Recognition of a putative pre-16S rRNA nuclease by a helical minibinder

An arginine stands out in one loop of this target: a long, positively charged side chain beside a short strand that carries a proline. The starting binder meets it with an aspartate, a leucine and a tyrosine, so that charge, greasy surface and hydrogen bonding converge on one spot. The target is the putative pre-16S rRNA nuclease from Actinomycetota, and the binder is a helical minibinder of 93 residues. All structures and outcomes below are computed, not measured in any experiment.

Target sequence: MRCLGLDLGAKRIGVALCDPDERVATPLQVVNRSKTKHDDYVAIRRVVEEYEAQAVVVGLPLNMSGKATAAAQSAMAEAEQLRSVLSVISVPVYVHDERLTTVSADRSLMEMQMKADARRRVVDKVAAAVMLQGFIDHRRNTSDRT

Starting binder sequence: HHLSPEEREEERKKEIRLALELLAGALKETRKRIEEAEGDPELRRMYIRQYRYYLKLYREQLEQLREGGDEEYREFFREAEEYLRFAEEEERQ

Here is the predicted structure of the unmutated complex.
Amino acid sequence: MRCLGLDLGAKRIGVALCDPDERVATPLQVVNRSKTKHDDYVAIRRVVEEYEAQAVVVGLPLNMSGKATAAAQSAMAEAEQLRSVLSVISVPVYVHDERLTTVSADRSLMEMQMKADARRRVVDKVAAAVMLQGFIDHRRNTSDRT
Amino acid sequence: HHLSPEEREEERKKEIRLALELLAGALKETRKRIEEAEGDPELRRMYIRQYRYYLKLYREQLEQLREGGDEEYREFFREAEEYLRFAEEEERQ
Repeated sequence: MRCLGLDLGAKRIGVALCDPDERVATPLQVVNRSKTKHDDYVAIRRVVEEYEAQAVVVGLPLNMSGKATAAAQSAMAEAEQLRSVLSVISVPVYVHDERLTTVSADRSLMEMQMKADARRRVVDKVAAAVMLQGFIDHRRNTSDRT
Repeated sequence: HHLSPEEREEERKKEIRLALELLAGALKETRKRIEEAEGDPELRRMYIRQYRYYLKLYREQLEQLREGGDEEYREFFREAEEYLRFAEEEERQ
């Protein structure tokens, strides 16, 4: 499946895409948060349609110390809301525990970065690609077992 | 108003360091995939392209540290040379 991977940040959403054979996940773009989360999900639906993604994968935060459980619950709640928005185009939403990814980054310690510079943050989309790569690797390994 | 110029610069450096650490992990994992894909030339080429893309992003992040002159990031510059050497070796094959 051609999957769209999401790293749900406070200010920005990192986006990655994999090939239809689920071999390689590549950083794609960054979506700036809108005034409402619903508008964020509509923007994601447009990306799904543009790239003809057949599924969406939402990463769950890796570092759960302190507010980690709340962050994971928030990401799961957003995944459910996104699932509702994407249901109109029949695109499923999966979640992936980022602790199962061989490479990790914890953006909750970055806090509210100040001014977004004019350029997009590379961390957001690379984190999405690392998460999505972990997801497709896991699916390939489990699918190879009959 | 809430962040001084020094505090803003420190937060910027932390973000760059996080990006470099993430990219270093991605480079190391992609290298493993290149080595494991020896029997599949098309897949190997896909991973080599991915390795070069991550290396490009890594070097771009390093360029932002030049104005800081920060010695604590010297290891990242040294690692960049190793990543580049690997990319060049794979090109000859």

The arginine is target Arg23. Binder Asp40 forms a salt bridge with it, Leu43 packs against it, and Tyr47 hydrogen-bonds to its backbone. Binder helix 2 continues along target Val24, Ala25, Thr26 and Pro27, while binder helix 1 lies over a greasy patch that includes target Met110, Val123 and Val126. Each variant below is compared with the reference, the best design so far, which is at first the starting binder.

The first variant carries glutamate in place of Arg8, asparagine in place of Gln50 and glutamate in place of Gln64. Arg8 and Gln64 have no steady target contact; Gln50, in helix 2, packs on target Val24 and hydrogen-bonds to Thr26 and the backbone of Ala25. Together the mutations are predicted to render the binder more potent at binding the target, and the variant becomes the reference. Asn50 keeps both hydrogen bonds and also packs on Thr26, and Leu18 gains contact with Leu109. The shorter amide probably still suits this polar strand edge, but the three mutations cannot be separated.

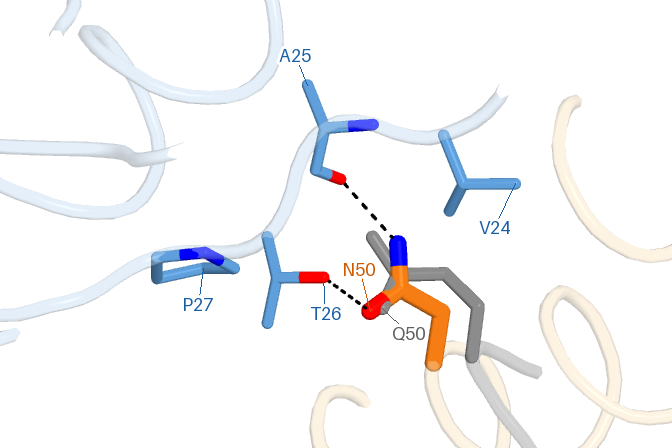
Asparagine in place of Gln50, with the old side chain gray, the new one orange and target residues Val24, Ala25, Thr26 and Pro27 blue. Each close-up shows one of several predicted models, with close polar atoms joined by dashes; the text goes by what most predictions agree on, which may be fewer bonds.

The next variant has lysine in place of Arg33, alanine in place of Tyr53 and asparagine in place of Tyr54. Arg33, in helix 1, packs on target Gln133 and forms a salt bridge with Asp137, though Arg140 lies close with like charge. In helix 2, Tyr53 packs on Pro27 and hydrogen-bonds to Lys125, and Tyr54 packs on Pro27 and Val126. Annotation for this set, as modelled: strongly affinity-reducing. The reference stands. Lys33 has no steady contact, Ala53 and Asn54 only graze Thr26 and Pro27, and the binder shifts on the target. Losing two aromatic rings beside the proline likely contributes.

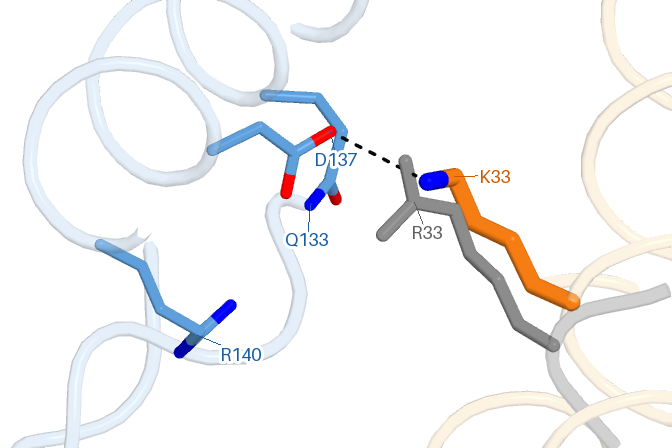
Lysine in place of Arg33, near target residues Gln133, Asp137 and Arg140.

Another variant places phenylalanine at Leu23, valine at Ala26 and tryptophan at Arg33, all in helix 1. Leu23 packs on target Val122 and Val126, Ala26 lightly touches Val103, and Arg33 has the contacts already described. Carrying these mutations, the binder is expected to attach to the target less firmly, and the reference is kept. Phe23 holds the same two valines, Val26 makes only light contacts, and Trp33 finds no steady partner. Glu15 gains contacts at Lys115 and Ala116, while Leu18 loses Leu109. The missing charge pair with Asp137 may matter, but the set does not isolate it.

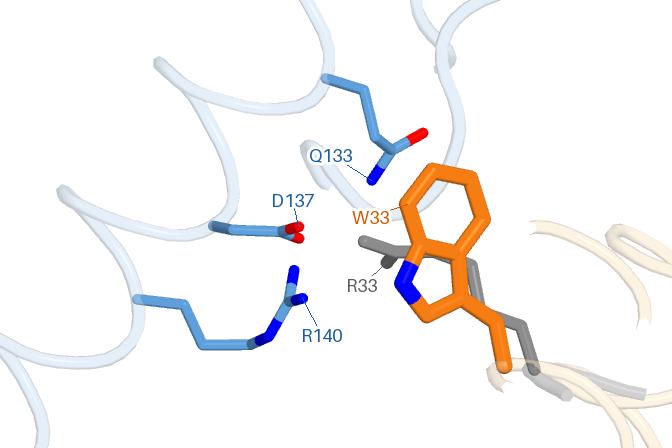
Tryptophan in place of Arg33, near target residues Gln133, Asp137 and Arg140.

A further variant combines tyrosine in place of Glu29, phenylalanine in place of Leu43 and threonine in place of Met46. Glu29 lightly touches target Thr102, Leu43 packs on Arg23, and Met46 packs on Asp19 and Val24. What this set produces, where the target is concerned, is weaker predicted binding, so the reference stays. Tyr29 packs on Gln133 and hydrogen-bonds to Asp137; Phe43 spreads over Asp19, Asp21, Arg23 and Val24; Thr46 keeps only Val24. The binder shifts, and Arg33 loses its packing on Gln133. Tyr29 may compete with Arg33 for the same ground.

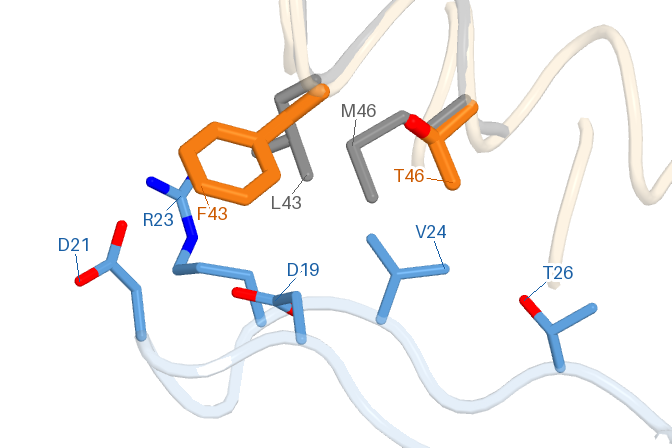
Phenylalanine in place of Leu43 and threonine in place of Met46, with the old binder laid onto the new pose, near target residues Asp19, Asp21, Arg23, Val24 and Thr26.

The next variant brings lysine in place of Glu15, threonine in place of Met46 and phenylalanine in place of Tyr54. Glu15, in helix 1, forms a salt bridge with target Arg120; Met46 and Tyr54 have the contacts given above. The set is predicted to render the binder far less potent at binding the target, and the reference is unchanged. Lys15 packs on Gln113 with its charge close to that of Arg120, Thr46 again keeps only Val24, and Phe54 holds both Pro27 and Val126. Repulsion between the two positive charges is a plausible cause, though not an isolated one.

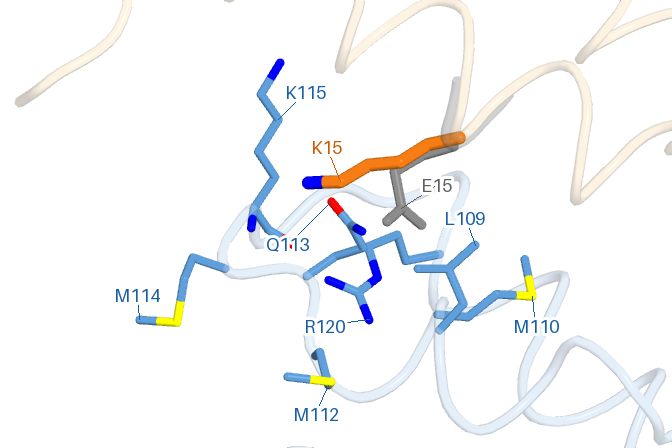
Lysine in place of Glu15, near target residues Leu109, Met110, Met112, Gln113, Met114, Lys115 and Arg120.

In another variant, aspartate replaces Glu11, glutamine replaces Glu29 and proline replaces Tyr47. Glu11 has no steady target contact, Glu29 grazes Thr102, and Tyr47 packs on Val24 and hydrogen-bonds to the backbone of Arg23. Annotation for the set, as computed: strongly affinity-reducing. It is not carried forward. None of the three new residues holds a steady contact, the binder shifts, and Asp40 loses its salt bridge with Arg23. Proline is poorly suited to the middle of a helix, which may explain much of this.

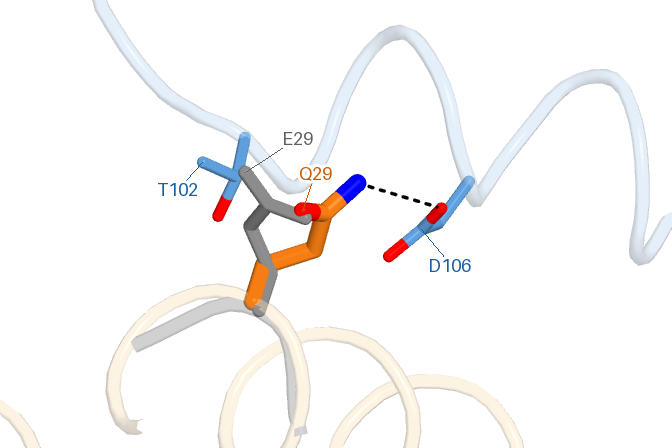
Glutamine in place of Glu29, with the old binder laid onto the new pose, near target residues Thr102 and Asp106.

The following variant has alanine in place of Arg12, glutamine in place of Ala26 and leucine in place of Phe77. Arg12 and Phe77 have no steady target contact, and Ala26 only brushes Val103. Carrying this set, the binder is predicted to attach to the target more firmly, and it becomes the reference. Ala12 lightly touches Arg120, Gln26 packs on Val130, and Leu77 remains without contact. Leu18 exchanges Leu109 for Met112. The longer Gln26 may help by its added reach, but the credit is shared.

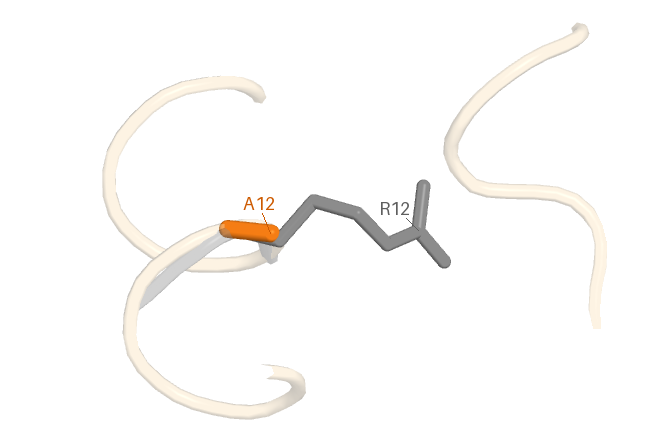
Alanine in place of Arg12, with the old binder laid onto the new pose and no target residue close enough to be drawn.

A single mutation comes next: valine in place of Ala19, in helix 1, where alanine lightly touches target Arg120, Val122 and Val123. What it produces, where the target is concerned, is tighter predicted binding, and it enters the reference. Val19 packs on Met114, Arg119 and Val122. Nearby, Glu15 now packs on Met114 and Arg119 and hydrogen-bonds to the backbone of Lys115, while Leu57 and Gln61 lose Val122. The larger nonpolar side chain probably fills space that alanine leaves open.

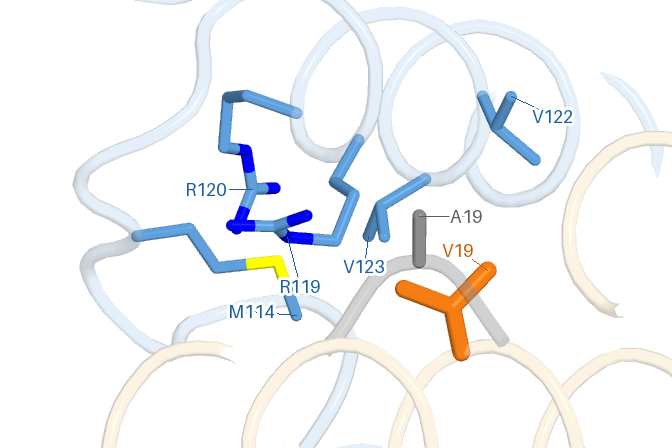
Valine in place of Ala19, near target residues Met114, Arg119, Arg120, Val122 and Val123.

The next variant carries tryptophan in place of Leu22, valine in place of Leu43 and leucine in place of Gln61. Leu22 packs on target Met110, Val123 and Val126, Leu43 on Arg23, and Gln61 lightly touches Arg119 and Val122. The set is predicted to render the binder less potent at binding the target, and the reference stands. Trp22 covers more, adding Leu109 and Ala127; Val43 keeps Arg23, and Leu61 packs on Arg119. Yet Val19 loses Arg119 and Val122. Tryptophan's bulk may disturb its neighbours, since the number of contacts does not explain the loss.

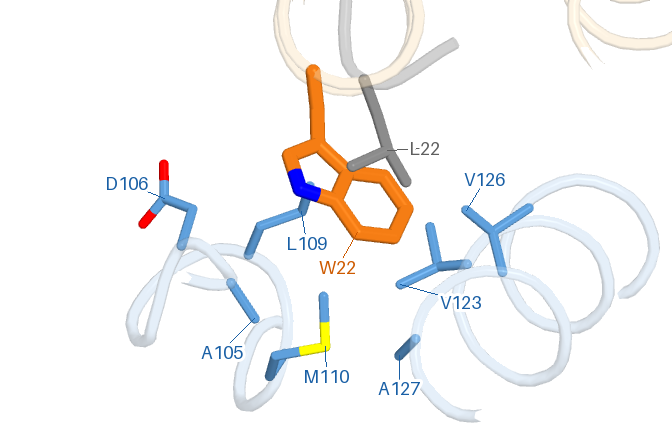
Tryptophan in place of Leu22, near target residues Ala105, Asp106, Leu109, Met110, Val123, Val126 and Ala127.

Leucine in place of Met46 is then tried alone. This helix 2 methionine now packs on target Asp19, Arg23 and Val24. Annotation for the mutation, as modelled: affinity-neutral. The reference keeps Met46. Leu46 retains Asp19 and Val24 but not Arg23, while Glu11 gains packing on Lys115. The two side chains are similar in size and greasiness, which fits the result.

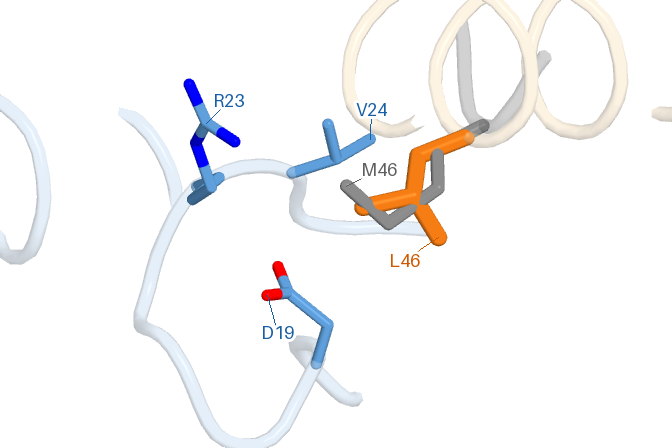
Leucine in place of Met46, near target residues Asp19, Arg23 and Val24.

Arginine in place of Glu11 is also tried alone, at a helix 1 position with no steady target contact. Carrying it, the binder is expected to attach to the target with equal firmness, and the mutation is not adopted. Arg11 hydrogen-bonds to the backbone of Gln113. That bond may simply replace one with water.

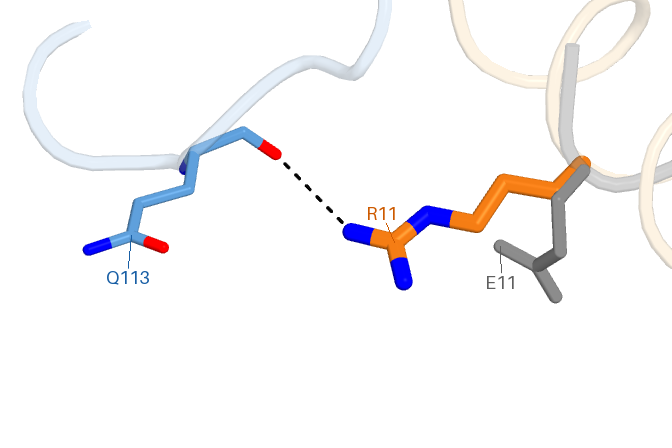
Arginine in place of Glu11, near target residue Gln113.

Another variant combines valine in place of Leu18, isoleucine in place of Tyr54 and asparagine in place of Gln61. Leu18 packs on target Leu109 and Met112, Tyr54 on Pro27 and Val126, and Gln61 lightly touches Arg119 and Val122. What the set produces, where the target is concerned, is much weaker predicted binding, so the reference remains. Val18 keeps its contacts and adds Met114, Asn61 is little changed, but Ile54 has no steady contact. Asn50 also loses its hydrogen bond to Thr26. The missing aromatic ring at position 54 is a likely contributor.

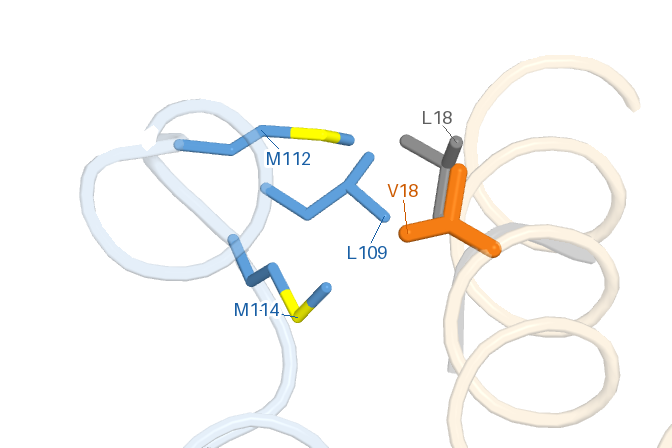
Valine in place of Leu18, near target residues Leu109, Met112 and Met114.

The next variant has methionine in place of Leu18, lysine in place of Arg33 and tryptophan in place of Tyr47. Leu18 packs on target Leu109 and Met112, Arg33 pairs with Asp137 and packs on Gln133, and Tyr47 packs on Val24 and hydrogen-bonds to the backbone of Arg23. The set is predicted to render the binder neither more nor less potent at binding the target, and the reference is kept. Met18 retains both contacts, Lys33 has none that is steady, and Trp47 packs on Val24 and Gln133. Tryptophan's broad surface may offset the lost polar contacts.

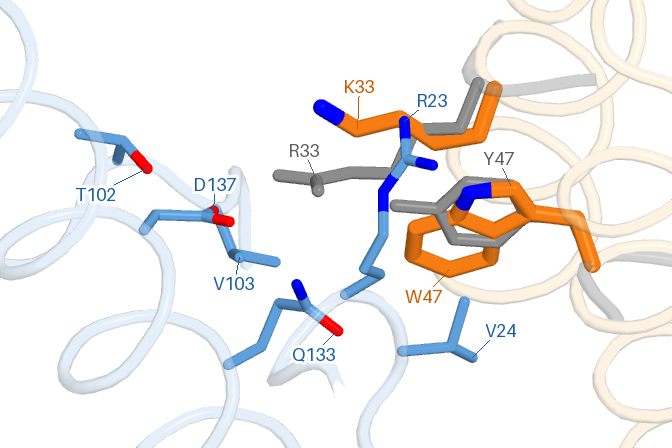
Tryptophan in place of Tyr47 and lysine in place of Arg33, near target residues Arg23, Val24, Thr102, Val103, Gln133 and Asp137.

A further variant places aspartate at Leu18, leucine at Gln26 and arginine at Asn50. Leu18 has the contacts just given, Gln26 packs on target Val126, and Asn50 packs on Val24 and Thr26 and hydrogen-bonds to Thr26 and the backbone of Ala25. Annotation for the set, as computed: strongly affinity-reducing. The reference is unchanged. The binder adopts a different pose, in which Asp18 forms a salt bridge with Arg119, Leu26 packs on Leu109 and Met110, and Arg50 engages Thr102 and Asp106. A charged residue suits the greasy surface under position 18 poorly, a probable factor here.

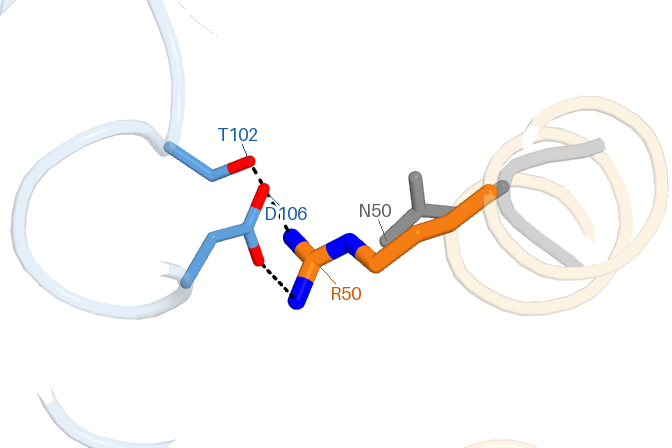
Arginine in place of Asn50, with the old binder laid onto the new pose, near target residues Thr102 and Asp106.

Next, leucine replaces Met46, arginine replaces Asn50 and leucine replaces Gly68. Met46 packs on target Asp19, Arg23 and Val24, Asn50 has the contacts just described, and Gly68 has none that is steady. Carrying this set, the binder is predicted to attach to the target more firmly, and it becomes the reference. Leu46 keeps Asp19 and Val24, and Leu68 touches nothing steadily. Arg50 retains its packing and its bond to the backbone of Ala25, and exchanges the Thr26 hydrogen bond for one to Gln133. Arginine's greater length may help, though the contribution of Leu68 is unresolved.

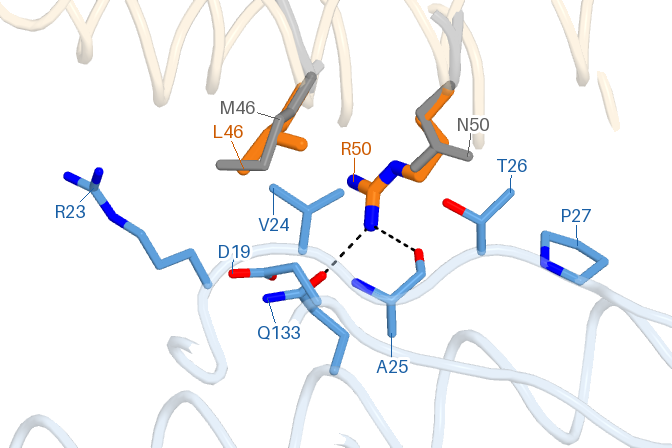
Arginine in place of Asn50 and leucine in place of Met46, near target residues Asp19, Arg23, Val24, Ala25, Thr26, Pro27 and Gln133.

Histidine in place of Leu22 is tried alone. Leu22 packs on target Met110, Val123 and Val126. What the mutation produces, where the target is concerned, is much weaker predicted binding, and the reference stays. His22 packs on Val122 and Val126 but loses Met110 and Val123, and Leu18 loses Leu109. A more polar ring probably fits this greasy patch badly.

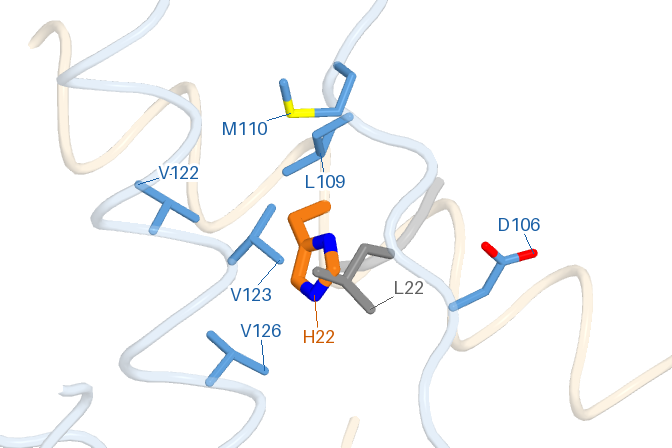
Histidine in place of Leu22, near target residues Asp106, Leu109, Met110, Val122, Val123 and Val126.

The best design overall is therefore the variant with Leu46, Arg50 and Leu68, built on the earlier gains. It is predicted to bind far better than the starting binder.

Final binder sequence: HHLSPEEEEEEAKKEIRLVLELLAGQLKETRKRIEEAEGDPELRRLYIRRYRYYLKLYREQLEELRELGDEEYREFLREAEEYLRFAEEEERQ

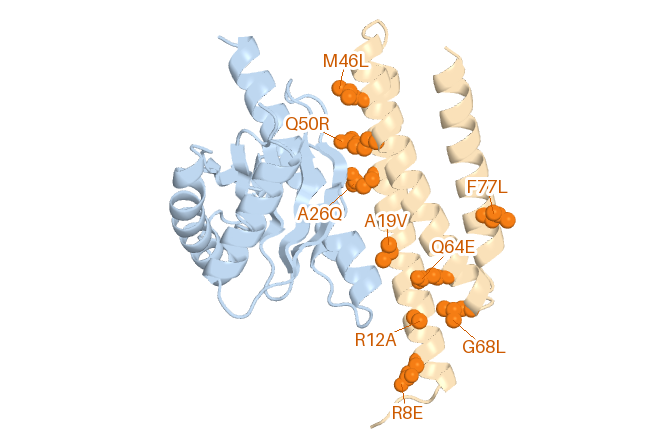
The whole final complex, with the target pale blue, the binder pale orange and the side chains that differ from the start shown as orange spheres.

What this target wants, as the predictions have it, is a greasy helix 1 flanked by charge, and a helix 2 that offers aromatic and polar side chains to the strand. The clearest lessons come from single mutations. Position 22 favors leucine over histidine against Met110, Val123 and Val126, and position 19 favors valine over alanine. Position 46 accepts methionine or leucine equally, while threonine appears only in weaker sets.

The other lessons are less certain, because mutations came together. Position 18 seems to need a nonpolar side chain: methionine is tolerated, whereas aspartate belongs to a much weaker set. Positions 53 and 54 appear to favor tyrosine beside Pro27; even phenylalanine at 54, which keeps the packing, occurs only in a much weaker set. Position 47 favors an aromatic residue, tyrosine or tryptophan, and proline there is best avoided. Position 50 suits a polar side chain that can reach the backbone of Ala25, with asparagine and then arginine in the improved sets.

Charge deserves equal care. An acidic residue at position 15 suits the basic stretch around Lys115, Arg119 and Arg120, and lysine there is a risk. Arg33 pairs with Asp137, although one set without that pair is predicted to bind equally well. Asp40 faces Arg23 throughout and is never varied, so its salt bridge is a sensible feature to keep rather than a tested one.